# Design review: a nanobody against an Oryzias galectin

The target was a galectin from the fish genus Oryzias, possibly a single domain of the protein. Galectins are known for binding β-galactoside sugars.

Target sequence: MAPNMVIQNMPFKVGQTVAIAGTNTPNAANFSVNIGHNDENYALHLNPRFDACGQRNTIVCNSLEKGCWKEEVFPGGFGFFKGKNFKIIIKLTCGGFLITLPDGFQFTFPNRLHSDEYSYFCFVGDVSIRSVEIY

Starting nanobody (VHH): QVQLVESGGGLVQAGGSLRLSCAASGYTFSLYAIGWYRQAPGKERELVAGIMSSSGRTYYADSVKGRFTISRDNAKNTVYLQMNSLKPEDTAVYYCAAMDYRTLKIDYWGQGTQVTVSS

In silico complex, binder last:
């Protein structure tokens, strides 16, 4: 299945924040926000799962490194609702990604690719993206 | 294109054990999560167990936790389902499936292998 939306050549650098606003479909099973270099290298795969892969209301994070998925992280929290609007805030720091979920829950995911800049974004699954803003 | 071939099904007494194999060919094994699904007559196909090919992380349905173990052999591109303490309720056709981890959609199914657990 092709991504719902791909953004290329939009630099996201250490010190910056990206705000992602969207809406989950009424019968959403899962969706993902992916930030990296290209479709084989995601520094962040952020995957809220309403009911998918045997998990309910669970956040799964991972990286994709030269086409190989790595170790999953289960940070806790959730904060998404089927058919409802959301906003996700992601700050890129020297140590990795500081992620704020719609309900305010925060966690970090390490910068496994060790780059100070990522310019590839893709959004997959049961989601409609309204805006992506870097500041 | 991925091809998936199941083997190891059969008839077994309740309380017994069986080991299923899923041999994969075609695409790079590390790109997929491999799962075992089962379908009893008149019921929908359900996920039983899954394994990430690259990390080895596993998942189990509640109904099989503690009884079934999924494992992999990357050298042979094969995933195994060890089924212990089998119950008549485990009777089903067992399918191997390859799931694209990015989408969580099944891209490929095997043909299935019958498991029958007699009382």
């Amino acid at each position: 299945m092709a991504p719902n939306m791909v953004i290329q050549n939009m630099p996201f650098k250490v010190g910056q924040t990206v705000a992602i606003a969207g809406t989950n479909t009424p019968n959403a099973a899962n969706f993902s926000v992916n930030i990296g270099h290209n479709d084989e290298n995601y520094a962040l795969h952020l995957n809220p799962r309403f009911d998918a892969c045997g998990q309910r209301n669970t956040i799964v994070c991972n990286s994709l490194e030269k086409g190989c998925w790595k170790e999953e992280v289960f940070p806790g929290g959730f904060g998404f609702f089927k058919g409802k609007n959301f906003k996700i805030i992601i700050k890129l720091t020297c140590g990795g990604f500081l992620i704020t979920l719609p309900d305010g829950f925060q966690f970090t995911f390490p910068n496994r690719l060790h780059s100070d800049e990522y310019s590839y974004f893709c959004f997959v699954g049961d989601v409609s993206i309204r805006s992506v803003e870097i500041y | 294109q991925v091809q998936l071939v199941e083997s190891g099904g059969g008839l077994v007494q309740a309380g017994g054990s069986l080991r299923l194999s899923c041999a994969a060919s075609g695409y790079t094994f590390s790109l997929y999560a491999i799962g075992w699904y089962r379908q009893a007559p008149g019921k929908e196909r359900e996920l039983v167990a899954g394994i990430m090919s690259s990390s080895g992380r596993t998942y189990y349905a509640d109904s099989v936790k503690g009884r079934f173990t999924i494992s992999r052999d990357n050298a042979k591109n094969t995933v195994y389902l060890q089924m212990n303490s089998l119950k008549p309720e485990d009777t089903a056709v067992y399918y191997c499936a390859a799931m694209d981890y990015r989408t969580l959609k099944i891209d490929y199914w095997g043909q299935g292998t019958q498991v029958t657990v007699s009382s």

The site lay across target strands bearing Tyr42, His45, Arg49 and Val124, and the surrounding loops, which held Cys53, Trp69, Lys70 and Glu72. Residues are numbered sequentially along each chain, not by an antibody scheme.

All structures and binding outcomes here were predictions from a modelled interface, not measurements. Each mutant was compared with its parent, the best design up to that point.

## CDR3 and CDR1 of the starting nanobody

R102Y, in CDR3, was predicted to bind more weakly than the parent. Neither the starting design nor this mutant could be placed reliably on the target, so no contacts could explain the cost of trading a positive charge for an aromatic ring. Arg102 stayed.

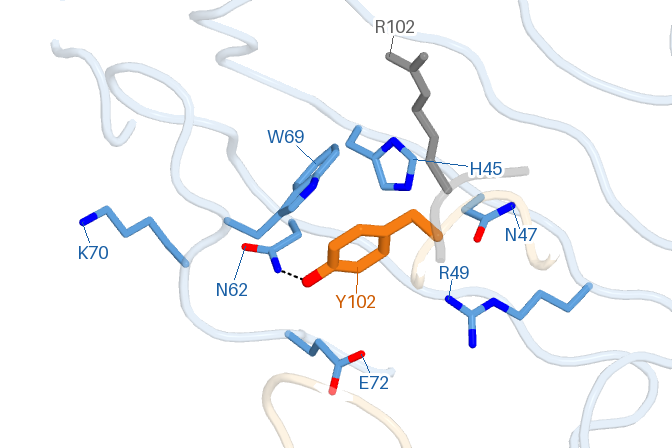
R102Y, with the old binder laid onto the new pose, the old side chain in gray, the new one in orange, and target residues including His45, Trp69 and Glu72 in blue. Each close-up shows one of several predicted models, with close polar atoms joined by dashes; the discussion ignores those that don't recur across predictions.

Where A33E was made in CDR1, predicted affinity climbed sharply. The binder now took up a defined position, although its new Glu33 held no steady contact with the target. The added carboxylate may have favored this orientation indirectly, but its contacts did not explain the gain. This mutant became the parent.

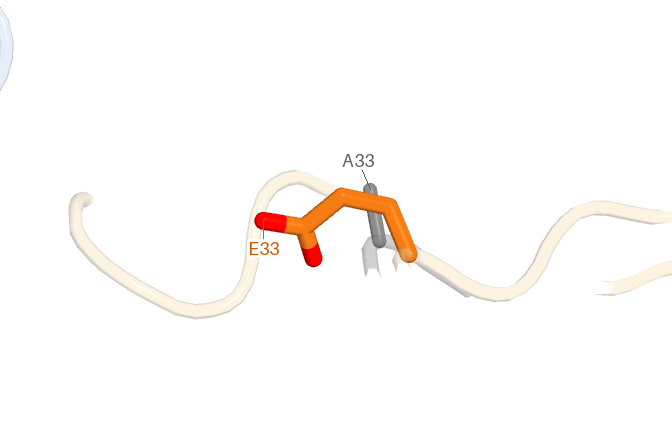
A33E, with no target residue close enough to be drawn.

## CDR2 and the target's Cys53 loop

With Y59V in CDR2, binding was expected to decrease relative to the parent. Binder Tyr59 had rested against target Cys53 and Gly54, whereas the shorter valine only grazed Cys53. Nearby, binder Arg57 lost its hydrogen bonds to target Gln55 and the Cys53 backbone. CDR2 found new contacts with target Trp69, Glu72 and Phe74, but these apparently did not repay the looser hold on the Cys53 loop. The swap was dropped.

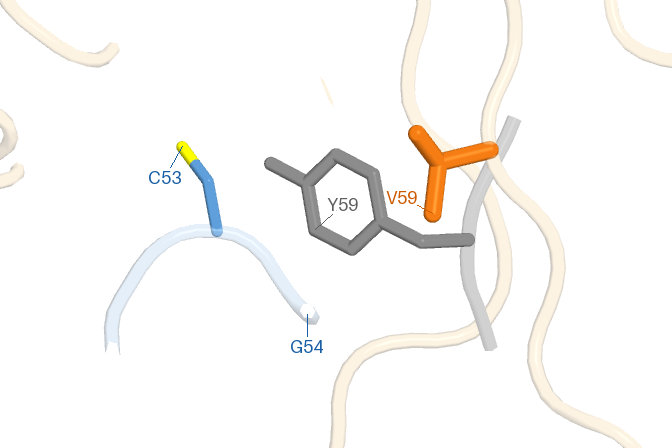
Y59V beside target Cys53 and Gly54.

The mutant combining S54W and R57S in CDR2 with Y101F in CDR3 was predicted to be far weaker than the parent, and its placement became uncertain. In the parent, binder Ser54 had hydrogen-bonded to the backbone of target Lys70. Binder Arg57 had bonded to the Cys53 loop and formed a salt bridge with target Glu72. Binder Tyr101 had lain against target Trp69 and hydrogen-bonded to Asn62 and Glu72, using a hydroxyl that phenylalanine lacks. Each swap therefore removed a polar group that was in use. None could be blamed alone, and none was kept.

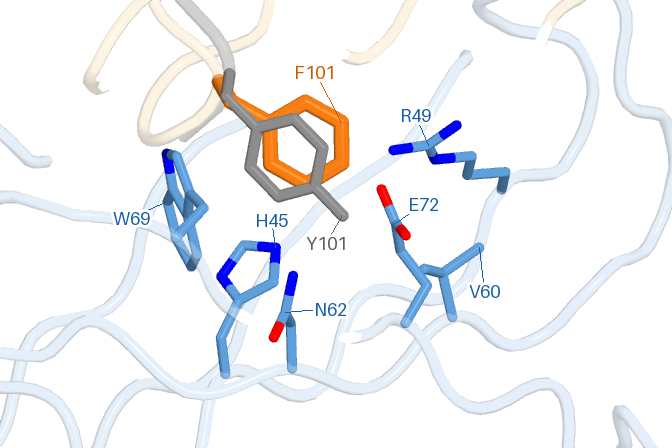
Y101F among target residues including Asn62, Trp69 and Glu72.

## The arginines of CDR3 and CDR2

Where R102T was made, modelled affinity fell steeply. Binder Arg102 had stretched along target Pro3, Tyr42 and Val124, hydrogen-bonding to Tyr42 and the Met1 backbone. Threonine retained only the Val124 contact, probably because it was too short to reach the rest. Binder Arg57 also lost its hydrogen bonds to the Cys53 loop, so the disturbance extended beyond CDR3. The parent stood.

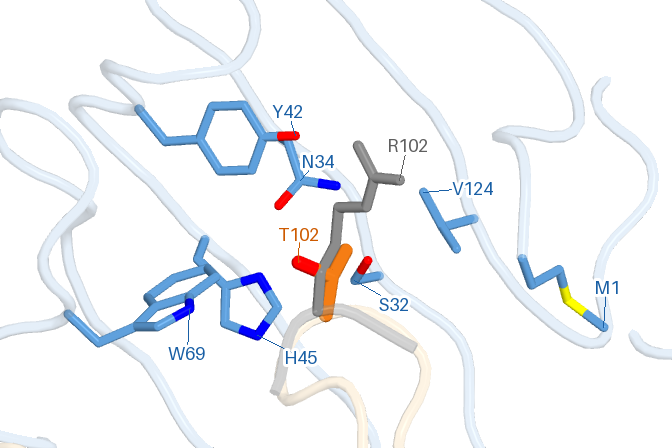
R102T with target residues including Met1, Tyr42 and Val124.

With R102F, binding was expected to drop far below that of the parent. The ring found plenty of surface, meeting target Asn34, Tyr42, Trp69 and Val124, but it could not reproduce the arginine's hydrogen bonds. Binder Leu31 also parted from target Gly67, and binder Arg57 from target Gln55. Taken with the threonine result, this suggested that the position benefited from arginine's long reach and charged tip, which hydrophobic bulk could not replace. Arg102 was again retained.

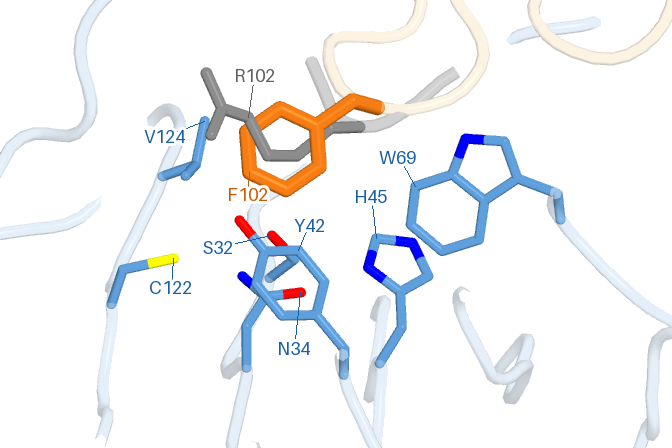
R102F with target residues including Asn34, Tyr42, Trp69 and Val124.

R57E in CDR2, together with M99E and D107A in CDR3, gave far weaker predicted binding than the parent and no dependable placement. Binder Arg57 had sat near the like charge of target Arg49, but reversing its sign would have turned the salt bridge with target Glu72 into a repulsion. M99E put a charge where methionine had leaned on target Cys53, while binder Asp107 had only brushed target Met1. Either new glutamate was a plausible cause, though the swaps were not separated. All were discarded.

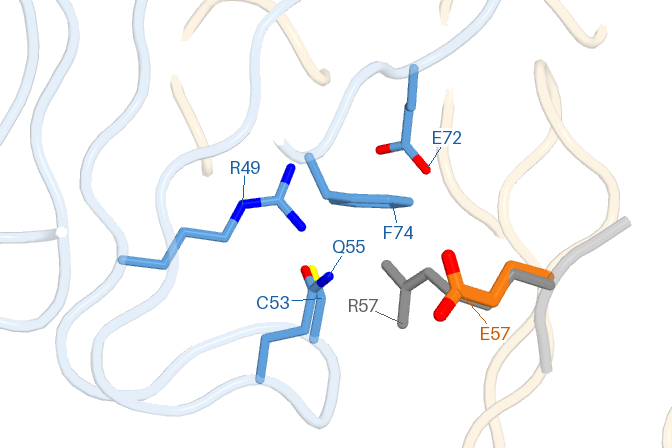
R57E, with the mutant laid onto the parent's pose, near target Arg49, Cys53, Gln55, Glu72 and Phe74.

## CDR1 and the CDR2 turn around target Trp69

Where F29N was made in CDR1, computed affinity rose greatly. Binder Phe29 had made no lasting contact, and Asn29 merely skimmed target Gly67, but the binder shifted on the target. Its Tyr27 gained a hydrogen bond to target Glu40, and its Tyr32 settled against target His45 and hydrogen-bonded to it. In exchange, binder Leu31 left target Gly67, and binder Tyr101 gave up its bonds to target Asn62 and Glu72.

A phenylalanine at this point in CDR1 commonly anchors the loop against the body of a nanobody. Replacing it with a small polar residue may have let the loop rearrange and present its neighbors better. This mutant became the parent.

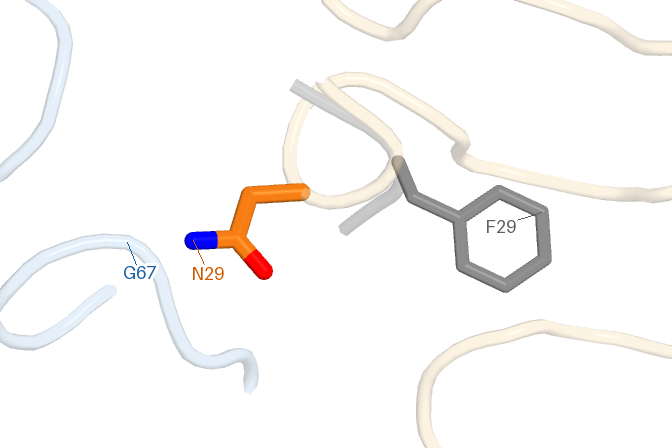
F29N near target Gly67, with the old binder laid onto the new pose.

With S54G in CDR2, binding was expected to stay about level with the parent. Binder Ser54 had rested on target Trp69, while glycine made only glancing contact with target Asn62, Trp69, Lys70 and Glu72. Elsewhere, binder Glu33 gained a salt bridge with target Arg49, binder Arg57 moved clear of that same positive charge, and the backbone of binder Ser55 bonded to target Glu72. However, binder Tyr32 and Met52 both lost their packing against target Cys53. Gains and losses seemed to cancel, and the parent was kept.

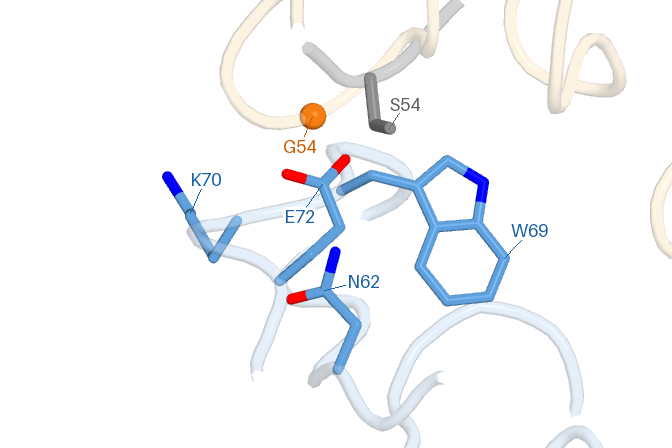
S54G beside target Asn62, Trp69, Lys70 and Glu72.

Y32L in CDR1, combined with S54G and S55G, was predicted to bind more strongly than the parent. Binder Tyr32 had hydrogen-bonded to target His45, Asn47 and Arg49, and leucine kept only its nonpolar contact with Trp69. In CDR2, where Ser55 had bonded to target Glu72, both glycines now did so through their backbones, and Gly55 also paired with the backbone of target Lys70. The salt bridge between binder Glu33 and target Arg49 appeared again. Framework Leu47 of the binder met target Cys53 as binder Met52 and Arg57 let go of it.

Glycine's small size and conformational freedom probably let the turn approach closely enough for these main-chain bonds. Since S54G alone had been neutral, the gain seemed to need at least one of the other swaps, but which was unresolved. All three were carried forward.

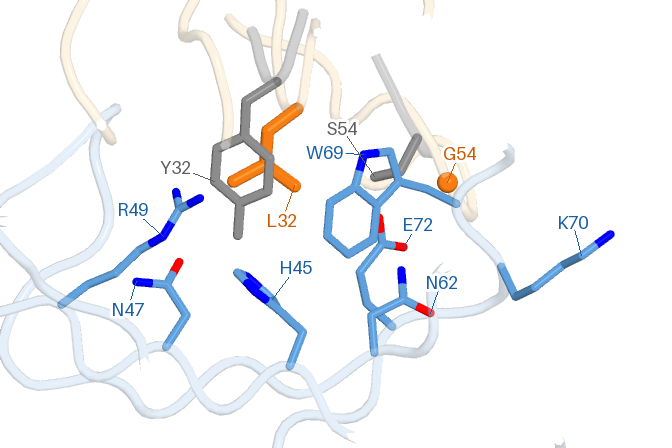
Y32L and S54G with target residues including His45, Arg49, Trp69 and Glu72.

## The flanks of CDR1 and CDR2

Where S30R was made in CDR1, predicted affinity was essentially preserved. Neither serine nor arginine engaged the target steadily, which may explain why so large a chemical change mattered so little. Binder Arg102 gained a salt bridge with target Asp39, while binder Tyr27 lost its bond to target Glu40. The swap was not adopted.

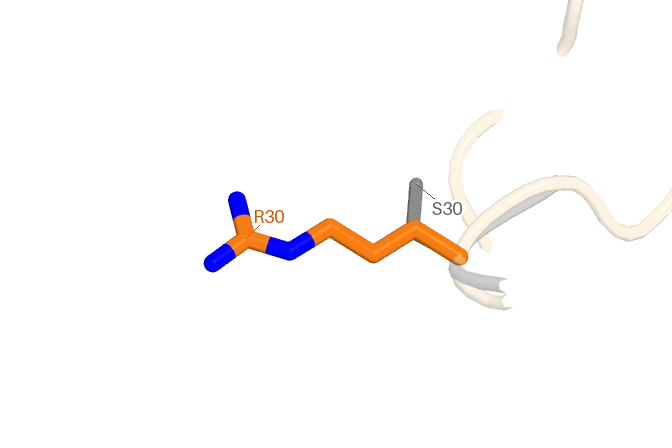
S30R, with no target residue near enough to be shown.

With Y59T, binding was expected to remain close to the parent's. By this stage binder Tyr59 lay against only target Gly54. Threonine kept that contact, and binder Met99 gained one with target Cys53. The similarly sized valine had been costly in an earlier parent, where Tyr59 also covered Cys53. The ring may have mattered less in the new pose, or threonine's hydroxyl may have suited the spot better. Tyr59 stayed.

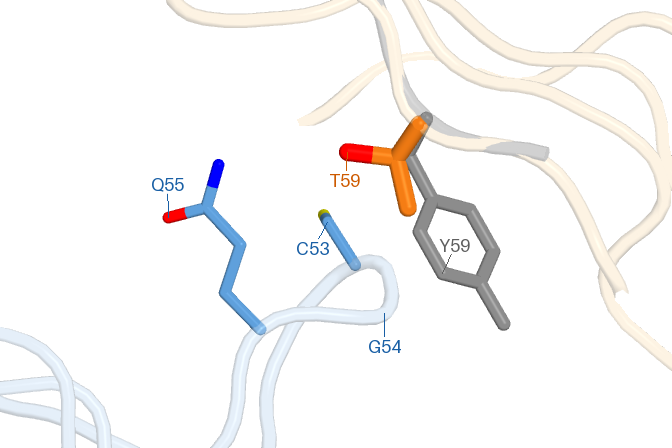
Y59T beside target Cys53, Gly54 and Gln55.

## The CDR2 turn at target Lys70 and Glu72

Against the parent, G54L was predicted to be far weaker. Leucine made contact with target Lys70, but the position lost its backbone bond to target Glu72, and binder Gly55 lost its main-chain pairing with Lys70. New hydrogen bonds from binder Ser53 to Glu72 evidently did not compensate. A bulky side chain probably pushed the turn out of place, a reading consistent with serine being tolerated and with the poor showing of the mutant containing S54W. The glycine was retained.

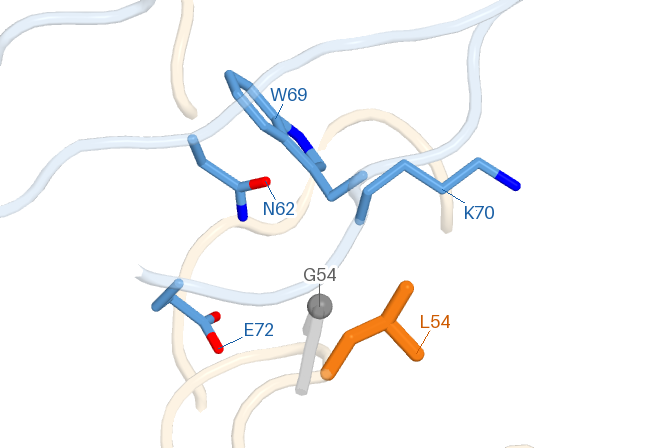
G54L beside target Asn62, Trp69, Lys70 and Glu72.

## CDR3 across the target's strands

Where Y27N in CDR1 was made with R102P and L104E in CDR3, modelled affinity dropped heavily and the binder had no reliable position. Binder Tyr27 had bonded to target Glu40, a distance asparagine might not span. Binder Leu104 had nestled against target Asn30, Phe31, Ser32 and Val124, where a carboxylate would likely be costly to bury. Binder Arg102 by now only brushed the target's N-terminus and Val124, but proline could have distorted the loop. The individual effects were unknown, and the parent stood.

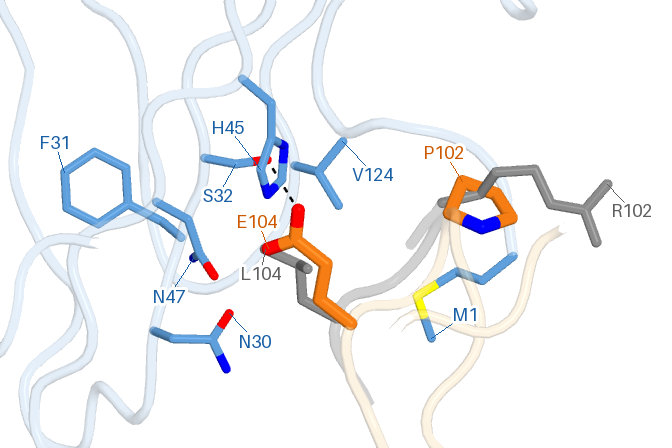
L104E and R102P with target residues including Met1, Asn30, Phe31 and Val124.

With L32V, G55D and Y101N, one in each CDR, binding was expected to decrease greatly, and no trustworthy placement emerged. Binder Leu32 and Tyr101 had both pressed on target Trp69. The tyrosine had also covered target Tyr42 and Leu64 and hydrogen-bonded to the Asp39 backbone. Shortening both side chains probably stripped away much of this packing, while G55D put a negative charge into the close-fitting turn beside target Glu72. Any of these could have contributed, and none was kept.

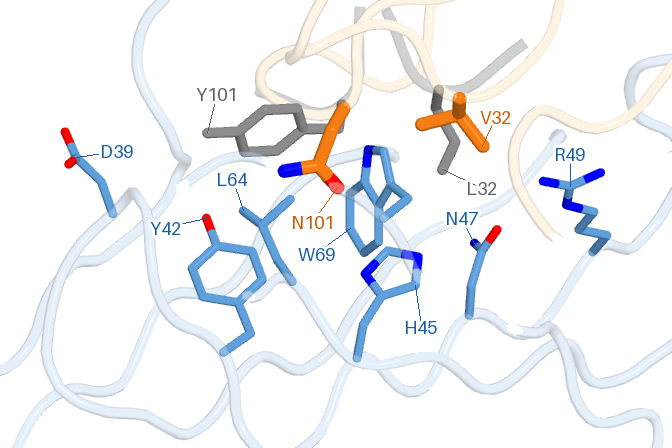
Y101N and L32V with target residues including Asp39, Tyr42, Leu64 and Trp69.

## The whole interface

The best design overall carried F29N, Y32L, A33E, S54G and S55G. It was predicted to bind far better than the starting nanobody, with a confidently modelled interface.

Final sequence: QVQLVESGGGLVQAGGSLRLSCAASGYTNSLLEIGWYRQAPGKERELVAGIMSGGGRTYYADSVKGRFTISRDNAKNTVYLQMNSLKPEDTAVYYCAAMDYRTLKIDYWGQGTQVTVSS

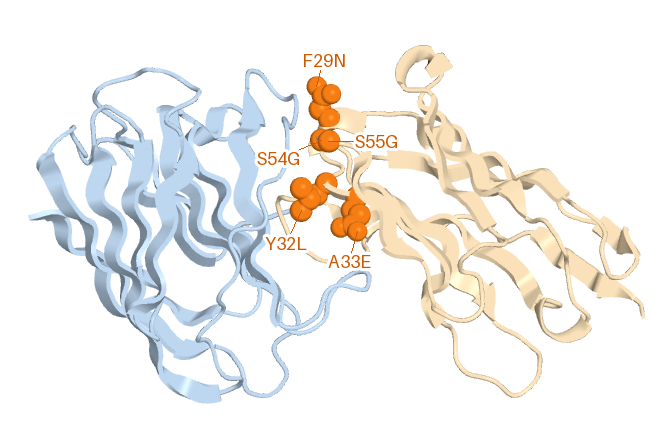
The final complex, with the target in pale blue, the binder in pale orange and the side chains that differ from the start as orange spheres.

## What this target wants from a binder

The predictions favored aromatic and aliphatic side chains over the target's nonpolar surfaces: binder Tyr101 on target Tyr42, Leu64 and Trp69, binder Leu32 on Trp69, and binder Leu104 by target Phe31 and Val124. Binder Leu47, Met52 and Arg57 added packing against target Cys53, Val60 and Phe74, respectively. Complementary polar groups accompanied these, with binder Glu33 opposite target Arg49, binder Lys105 opposite target Asp126, and binder Tyr27 bonded to target Glu40. Most of these preferences rested on modelled contacts or combined swaps, not isolated tests.

The predictions also favored a small, flexible CDR2 turn, with glycines at binder positions 54 and 55 offering their backbones to target Lys70 and Glu72. Asparagine was much preferred to phenylalanine at binder position 29, apparently through its effect on the pose, and arginine outperformed each replacement tried at 102. Position 30 tolerated arginine, and position 59 tolerated threonine in the later pose.

The predictions argued against bulk at binder position 54, short or aromatic residues at 102 and, in the earlier pose, valine at 59. Less specifically, they disfavored combinations that replaced Tyr101 or introduced acidic side chains at binder positions 55, 57, 99 or 104.